# Shaping an antibody against a DUF7668 domain

A glutamine projects from a helix of the target and hydrogen-bonds to the backbone of the antibody's heavy-chain loops. The target is a DUF7668 domain-containing protein from Myxococcota, and the binder is an antibody Fv.

Target sequence: MDVKLMGQVRRLIEDLAAGRYAAIAADGRAGRLTEAELRTAVEQYGRTLVPMPSDGERLVAIHEQTSQPDAVTLDVPLWTREEGRSDLTLSVTAIKQGEAYTVEVDDLHVL

Starting design: VH: QVQLVQSGAELKKPGASVKLSCKASGYTFTGDVISWVKQATGQGLEWIGEIYPSSGETYYNEKFKGRATLTADKSTSTAYMELRSLRSEDSAVYFCARLIILSHYYIWGTGTTVTVSS VL: DIQMTQSPSSLSASVGDRVTITCKASDHIHRRLAWYQQKPGQAPRLLISGASRLQTGVPSRFSGSGTGKDYTLTISSLQPEDFATYYCQQLQGKPKTFGGGTKVEIK

Folding the sequences together gives this model.
Amino acid sequence: MDVKLMGQVRRLIEDLAAGRYAAIAADGRAGRLTEAELRTAVEQYGRTLVPMPSDGERLVAIHEQTSQPDAVTLDVPLWTREEGRSDLTLSVTAIKQGEAYTVEVDDLHVL
Amino acid sequence: QVQLVQSGAELKKPGASVKLSCKASGYTFTGDVISWVKQATGQGLEWIGEIYPSSGETYYNEKFKGRATLTADKSTSTAYMELRSLRSEDSAVYFCARLIILSHYYIWGTGTTVTVSS
Amino acid sequence: DIQMTQSPSSLSASVGDRVTITCKASDHIHRRLAWYQQKPGQAPRLLISGASRLQTGVPSRFSGSGTGKDYTLTISSLQPEDFATYYCQQLQGKPKTFGGGTKVEIK
């Protein structure tokens, strides 16, 4: 995993865990979801999101897109205080633009 | 057990308004999305809009924007749809539904029949 | 808006037949698709979510498949209780549109 990409994913998770849905939407990371959809998805799950532990990166699944060679999709298991590793999964699209990544949420879902 | 119980049948004249209710039980209403769907007799399903009760935020199908108003009362776990300036084409069964956002499907309410006739 | 084109609009089949119903989306919906069954006078009932996840309590003769824009509901061996109208719904975007429905009639 590219360190800059993982940093963006970890920052997105930290913002979700802190309930900063408005910030995610305002800076373009909400993707196809609105602030209300992000909030509601976390609230419907009903558990307390926490940051990814340091060894959690090994569970991230990365998929390259043949139709967009500068983009990857990631399936990121989330973690809760109550469960540890959760069935709640964050799907994101990351696009490399120069030296940086932009990340957008595709979905919050349960397996 | 999740349940969405809707108000009883309505008989209205053209030009009137109707306000339909959808009472939720068996879950926490504030973490919810309530959607509304029209089904005219013998016809398909037409999405009207949705409301997020925690914020009051709403989204409408453009076809119904300006005539439909979605609201929610968190204290009673009840969502409402008001449809104004009724016409005969508004005769239908109106469903509310809970969006299970994490799994992408609806749990449907019981439906309310609205009849608009002279 | 994402349009859902469902076919056929109706069909007649015999008990034991394999039935296939299709929905085509006007844009990619990334398997954010549900299938419902509706009997007269009733609310729709969920059969399949996520294009292929069979809901608890739904008989295993029902299955769903598809990716991208093209999705299929299959009933492997039609039973008398399967007389109903079937709808797909996309949940990718707003409005969360439905297919036009398929009325299944038992011969």

That glutamine is Gln44. Target residues have no prefix, while H: and L: mark the binder's heavy and light chains, each numbered sequentially. Every structure here is predicted, and every shift in binding is computed rather than measured.

## 1. What do H:Leu102→Phe and L:Arg53→Phe do?

They are predicted to diminish binding sharply. In CDR-H3, leucine nestles against Ala41, Tyr45, Leu88, Leu108, His109 and Val110. Phenylalanine keeps the backbone hydrogen bond to Val110 but lies against just Gln44, Tyr45 and Val110, and H:Ile101 stops packing against Gln44. L:Phe53 reaches Leu111, where arginine only grazed Val110. Either change could be responsible.

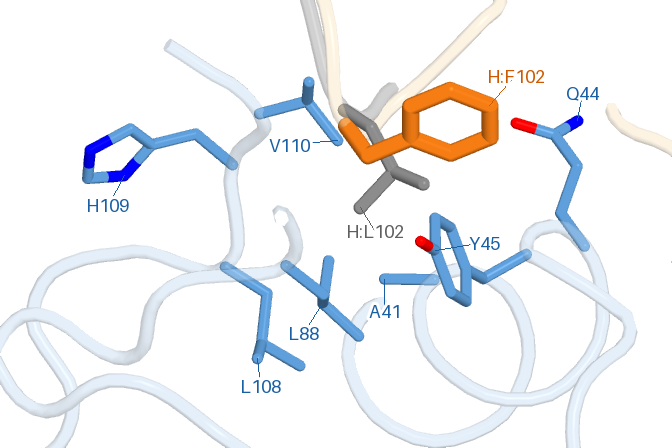
H:Leu102→Phe, with the old side chain gray, the new one orange, and target residues including Tyr45, Leu88 and Val110 blue. The close-ups each come from a single predicted structure, whose polar contacts are dashed; the text follows the consensus of the predictions, so the two can differ.

## 2. How do H:Ile101→Tyr and L:Arg32→Asp fare?

The mutant underperforms badly in silico and cannot be placed reliably on the target. Isoleucine fitted against Glu37, Ala41 and Gln44, and L:Arg32 formed a salt bridge with Asp107. Tyrosine may crowd the helix, and aspartate may repel Asp107.

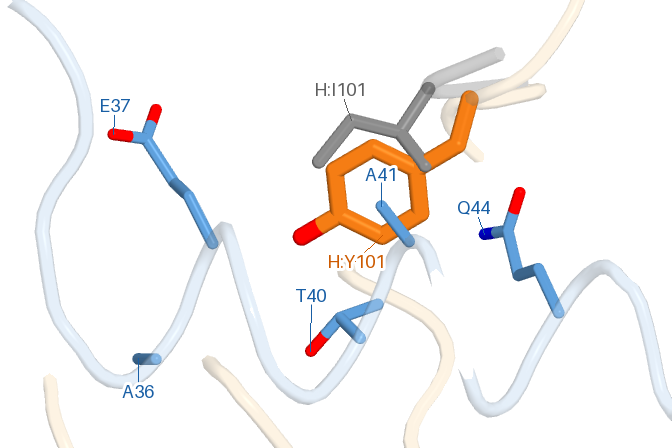
H:Ile101→Tyr, overlaid on the earlier pose near Glu37, Ala41 and Gln44.

## 3. What follows from H:Gly31→Met, L:Leu91→Asp and L:Gln92→Thr?

Together they are predicted to be very harmful. H:Met31 and L:Thr92 replace backbone hydrogen bonds with packing, at Gln44 and target Arg32 respectively, while L:Asp91 finds no steady partner. H:Leu99 also loses its bond to Gln44. Gains elsewhere, including a salt bridge from L:Asp27 to target Arg32, apparently cannot compensate.

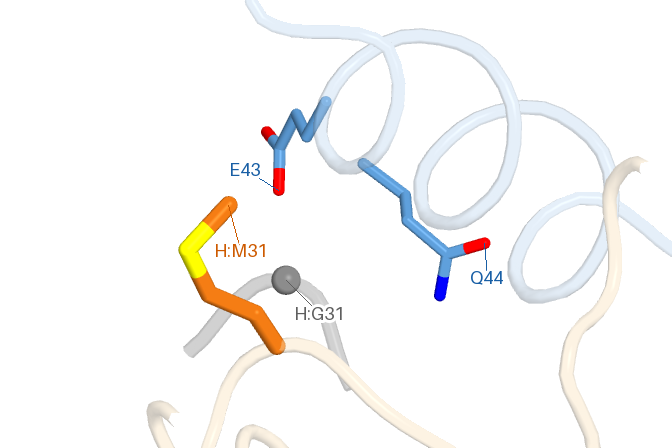
H:Gly31→Met beside Glu43 and Gln44.

## 4. What happens with H:Tyr52→Phe and L:Ile29→Leu?

This mutant outperforms the start in silico and becomes the running best. In CDR-H2, phenylalanine covers Ala36, Glu37 and Thr40 as tyrosine did, so the hydroxyl seems dispensable. Neither residue at L:29 steadily touches the target. The contacts do not explain the gain.

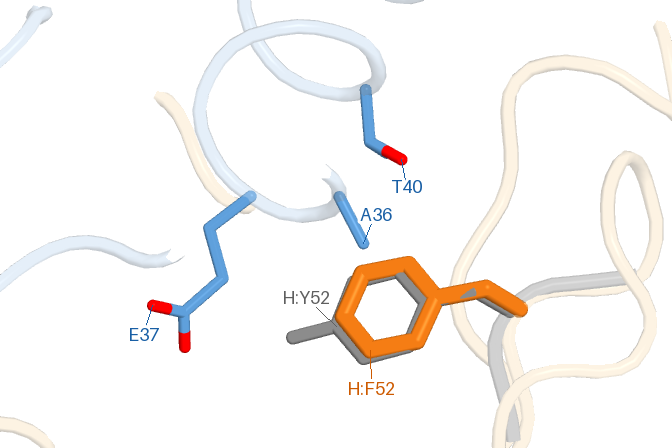
H:Tyr52→Phe beside Ala36, Glu37 and Thr40.

## 5. What is the effect of H:Phe52→Met and L:Lys94→Arg?

Predicted binding diminishes steeply. Methionine holds Ala36 but loses Glu37 and Thr40, suggesting that a flexible chain covers this helix less well than a flat ring. L:Arg94 preserves the salt bridge to Glu37, and L:Lys96 joins in without rescuing the mutant.

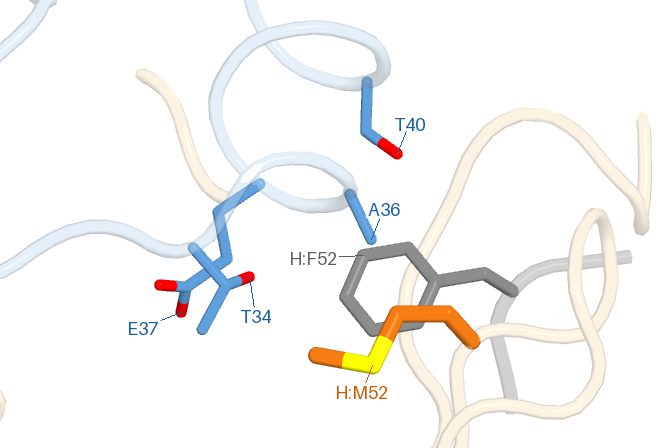
H:Phe52→Met near Thr34, Ala36, Glu37 and Thr40.

## 6. How do H:Phe52→Trp and H:Ile100→Val compare?

They underperform the running best by a wide margin in silico, with no dependable binding pose. H:Ile100 only brushed Gln44, so tryptophan's bulk against the helix is a plausible but unproven cause.

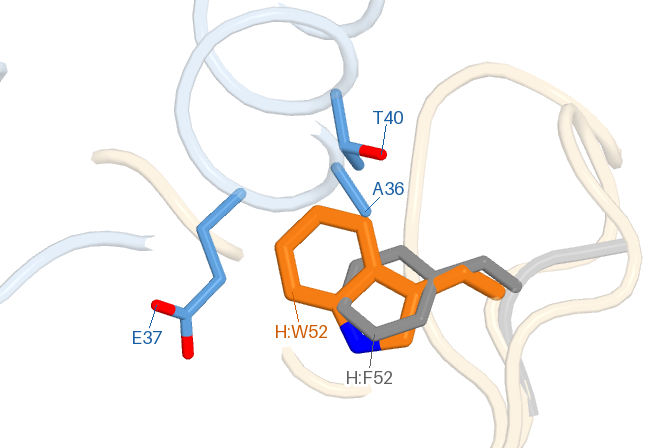
H:Phe52→Trp, overlaid on the earlier pose near Ala36, Glu37 and Thr40.

## 7. What comes of H:Asp32→Ser and L:Gln92→Phe?

The pair is predicted to be strongly harmful. L:Phe92 leans on target Arg32 but loses the backbone hydrogen bond to it, and L:Arg32 no longer packs there. H:Ser32, like aspartate, only skims Thr40 and Gln44. The disturbance around the target's arginine may account for the drop.

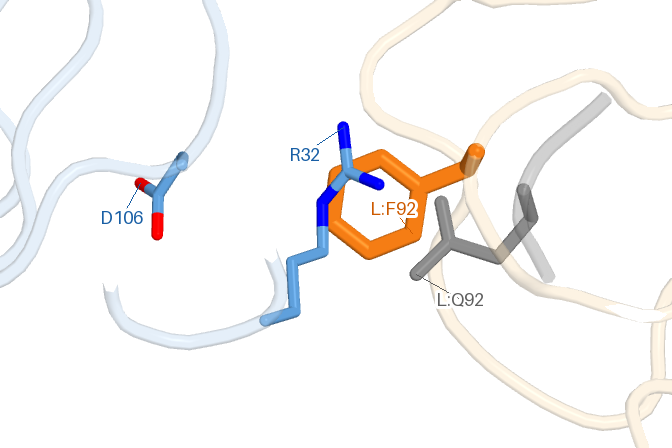
L:Gln92→Phe beside target Arg32 and Asp106.

## 8. What do H:Ser103→Asp and L:Leu91→Ile do?

They are predicted to diminish binding. L:Ile91 gains a backbone hydrogen bond to target Arg32 and L:Lys96 pairs with Glu37, while H:103 loses only a faint touch on Val110. These contacts leave the decline unexplained.

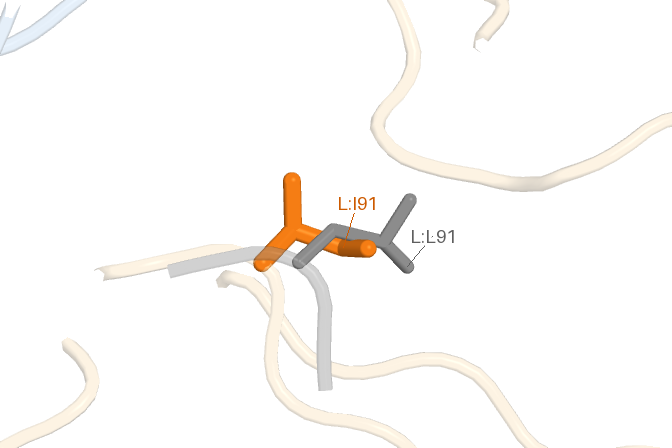
L:Leu91→Ile, with no target residue close enough to show.

## 9. How do H:Leu99→Arg and L:Arg32→Pro fare?

In silico, the mutant greatly underperforms. H:Arg99 gains a salt bridge to Glu37, but both it and H:Ile101 lose their backbone bonds to Gln44. Proline, being uncharged, cannot keep the salt bridge to Asp107. The new charge pair probably cannot repay losses on both sides of the site.

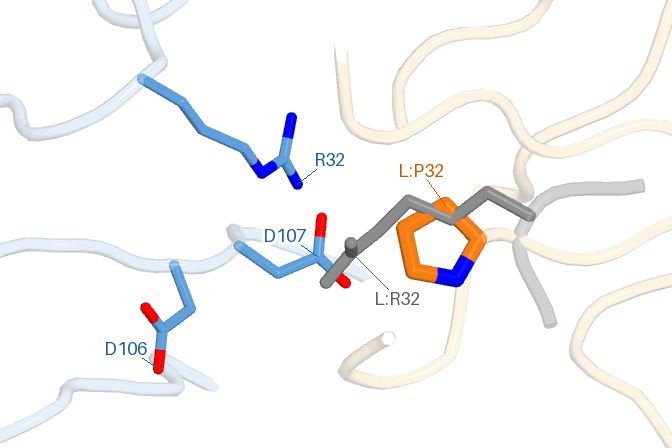
L:Arg32→Pro near target Arg32, Asp106 and Asp107.

## 10. What happens with H:Pro53→Phe and H:His104→Arg?

Binding is predicted to diminish markedly. H:Arg104 turns histidine's hydrogen bond with Asp107 into a salt bridge and bonds to the Leu108 backbone, but brings positive charge near target Arg32. That repulsion could matter. So could replacing H:Pro53, which has no steady target contact but may shape CDR-H2.

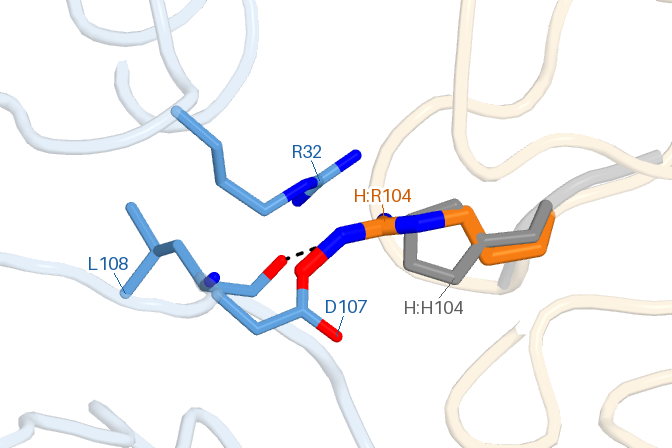
H:His104→Arg among target Arg32, Asp107 and Leu108.

## 11. What follows from H:Gly31→Arg, H:Phe52→Met and H:Tyr59→Asn?

The combination is predicted to be very harmful. H:Arg31 packs against Glu43 and Gln44, which glycine only grazes in the running best, and its backbone bonds to Gln44. However, methionine again gives up Glu37 and Thr40, and H:Asn59 loses Thr34. Thinner packing by CDR-H2 seems the likelier problem.

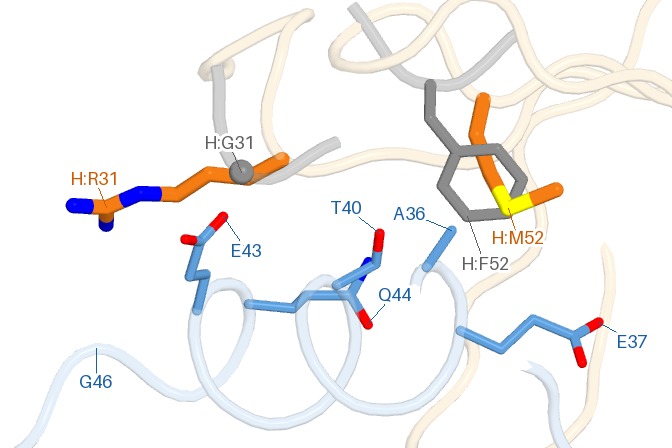
H:Gly31→Arg and H:Phe52→Met near Ala36, Glu37, Thr40, Glu43 and Gln44.

## 12. How do H:Ile100→Ser and L:Lys94→Thr compare?

They underperform the running best in silico. Short, neutral threonine loses the salt bridge to Glu37, and the one that L:Lys96 forms may be an imperfect substitute. H:Ser100 skims Gln44 as isoleucine did, though it could alter the loop.

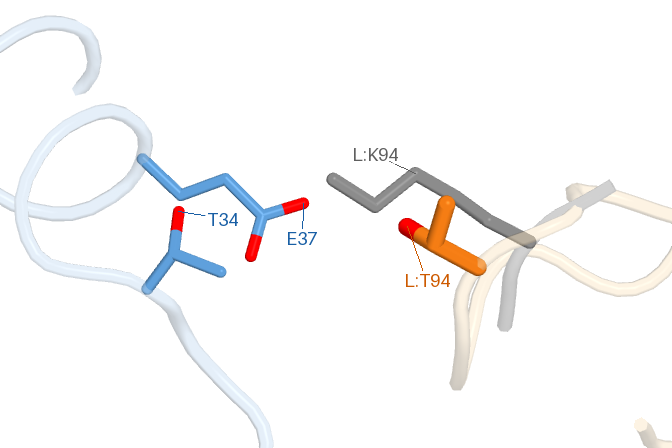
L:Lys94→Thr near Thr34 and Glu37.

## 13. What comes of H:Phe52→Leu, H:Ser54→Asn and H:Ile100→Leu?

They are predicted to diminish binding severely. H:Leu52 keeps Ala36 and Glu37 but misses Thr40, again suggesting that the ring's coverage matters. H:Asn54 and H:Leu100 make only glancing contacts, and H:Ile101 loses its packing against Gln44.

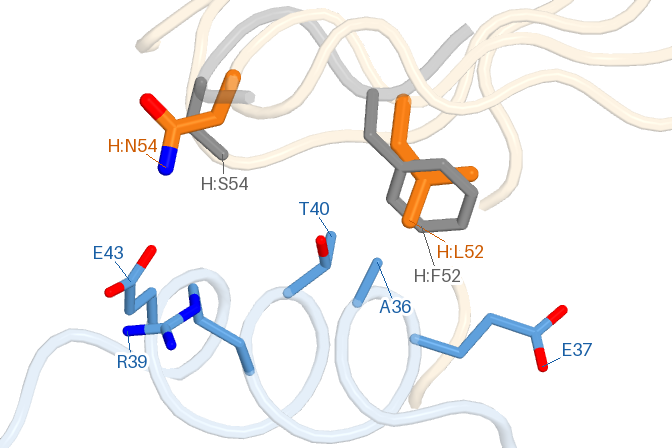
H:Phe52→Leu and H:Ser54→Asn near Ala36, Glu37, Arg39, Thr40 and Glu43.

## 14. What do H:Tyr59→Thr, H:Leu102→Phe and L:Gln92→Glu do?

They are predicted to boost binding, and all carry into the running best. L:Glu92 keeps the backbone bond to target Arg32 and adds a salt bridge, a plausible source of the gain. H:Thr59 lets go of Thr34. H:Phe102 trades leucine's broad contacts for Gln44, Tyr45 and Val110, exactly as in mutant 1, so that earlier decline cannot simply be blamed on this ring.

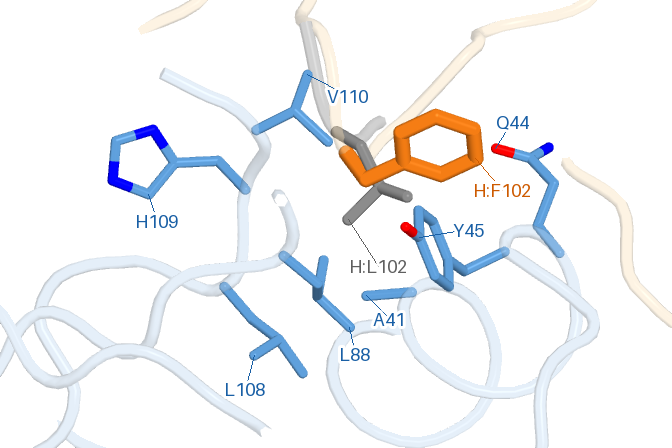
H:Leu102→Phe near Gln44, Tyr45, Leu88 and Val110.

## 15. What is the effect of H:Gly31→Ser and H:Phe102→Tyr?

The pair is predicted to be helpful, giving a new running best. Serine rests against Glu43, which glycine hardly reached. Tyrosine keeps phenylalanine's packing and backbone bond, with no evident partner for its hydroxyl. The Glu43 contact may contribute, but neither change is tested alone.

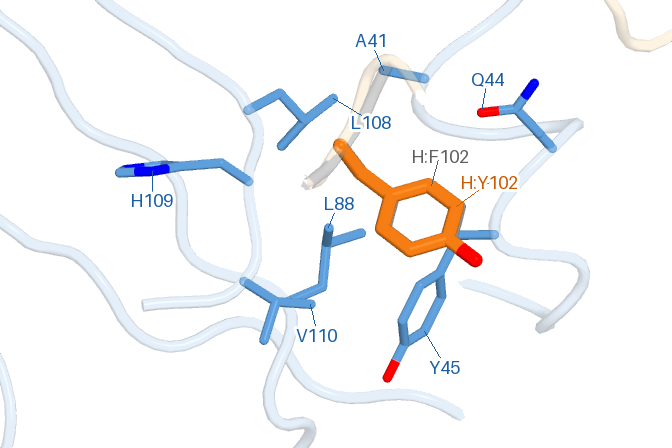
H:Phe102→Tyr beside Gln44, Tyr45 and Val110.

## 16. How do H:Thr30→Phe, H:Ser54→Leu and H:Ile100→Gly fare?

This mutant underperforms heavily in silico, and its position on the target is uncertain. None of the replaced residues made a firm contact, so the cause is unclear. Glycine might loosen CDR-H3, or the larger side chains might crowd the interface's edge.

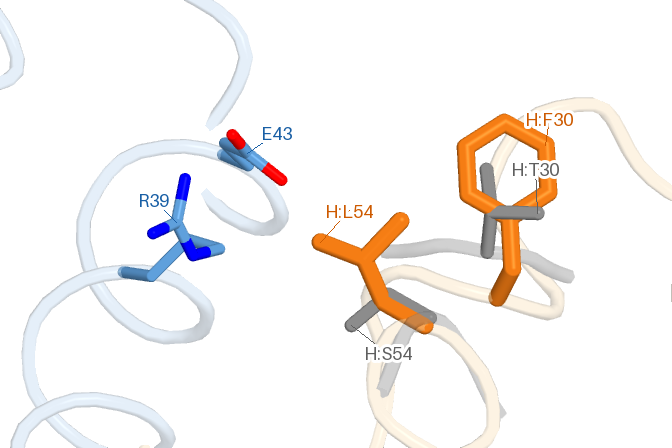
H:Ser54→Leu and H:Thr30→Phe, overlaid on the earlier pose near Arg39 and Glu43.

## 17. What happens with H:Asp32→Gln and H:Ser54→Ala?

They are predicted to be harmless but no real help, so the running best stays. Glutamine loses the hydrogen bond that H:Asp32 now makes to Gln44, suggesting that this bond is dispensable. H:54 has no steady contact either way.

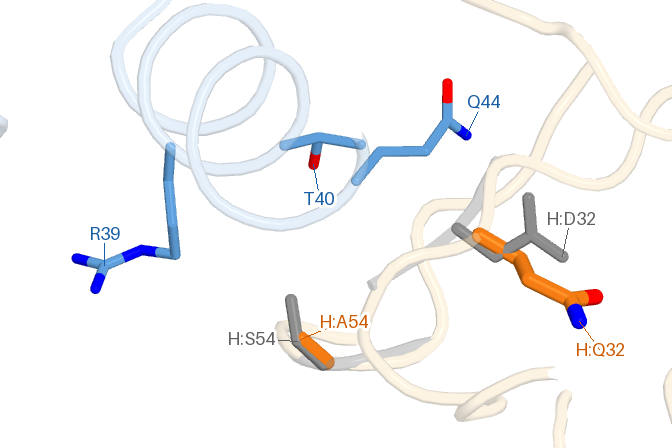
H:Asp32→Gln and H:Ser54→Ala near Arg39, Thr40 and Gln44.

## 18. What follows from H:Phe52→Tyr and H:Leu99→Phe?

The mutant underperforms in silico. Tyrosine still covers Ala36, Glu37 and Thr40, and H:Phe99 keeps the backbone bond to Gln44, so the contacts offer no explanation. A preference for phenylalanine at H:52 would agree with mutant 4, though neither isolates it.

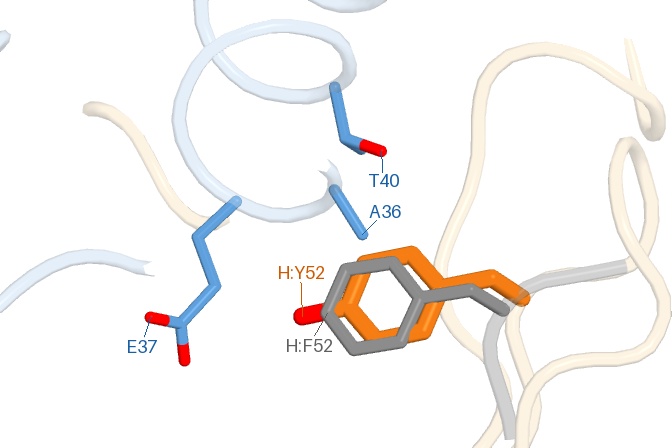
H:Phe52→Tyr beside Ala36, Glu37 and Thr40.

## The resulting design

Mutant 15 is the overall best and far outperforms the start in silico. It carries H:Gly31→Ser, H:Tyr52→Phe, H:Tyr59→Thr, H:Leu102→Tyr, L:Ile29→Leu and L:Gln92→Glu.

Final design: VH: QVQLVQSGAELKKPGASVKLSCKASGYTFTSDVISWVKQATGQGLEWIGEIFPSSGETTYNEKFKGRATLTADKSTSTAYMELRSLRSEDSAVYFCARLIIYSHYYIWGTGTTVTVSS VL: DIQMTQSPSSLSASVGDRVTITCKASDHLHRRLAWYQQKPGQAPRLLISGASRLQTGVPSRFSGSGTGKDYTLTISSLQPEDFATYYCQQLEGKPKTFGGGTKVEIK

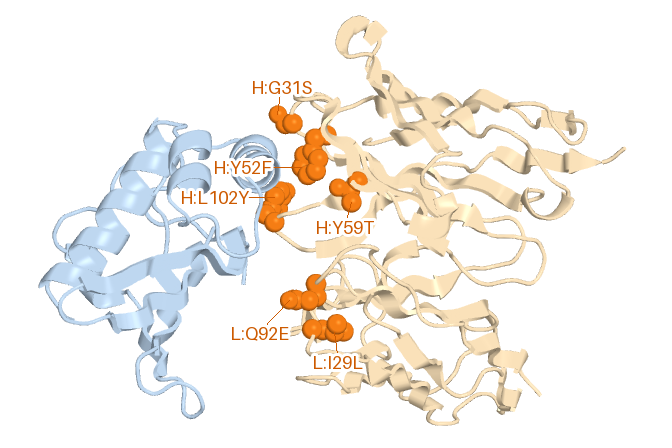
The whole final complex, with the target pale blue, the binder pale orange, and side chains that differ from the start as orange spheres.

## What this target wants

Along the helix, the predictions favor phenylalanine at H:52 over Ala36, Glu37 and Thr40, isoleucine at H:101, and backbone hydrogen bonds from H:99 and H:101 to Gln44. The best design also puts a small serine at H:31 against Glu43, and tyrosine at H:102 against Tyr45, with its backbone bonded to Val110.

Around that core, they favor complementary polar residues: a positive charge at L:94 for Glu37, L:Arg32 and H:His104 for Asp107, and glutamate at L:92 facing target Arg32. That glutamate keeps its backbone bond in the final model, though not its salt bridge.

The predictions argue against non-aromatic or oversized residues at H:52, removing the arginine at L:32, and breaking the backbone bonds from CDR-H3 to Gln44 or from L:92 to target Arg32. An added salt bridge does not ensure a predicted gain. Because every mutant combines changes, each single-position preference remains an inference.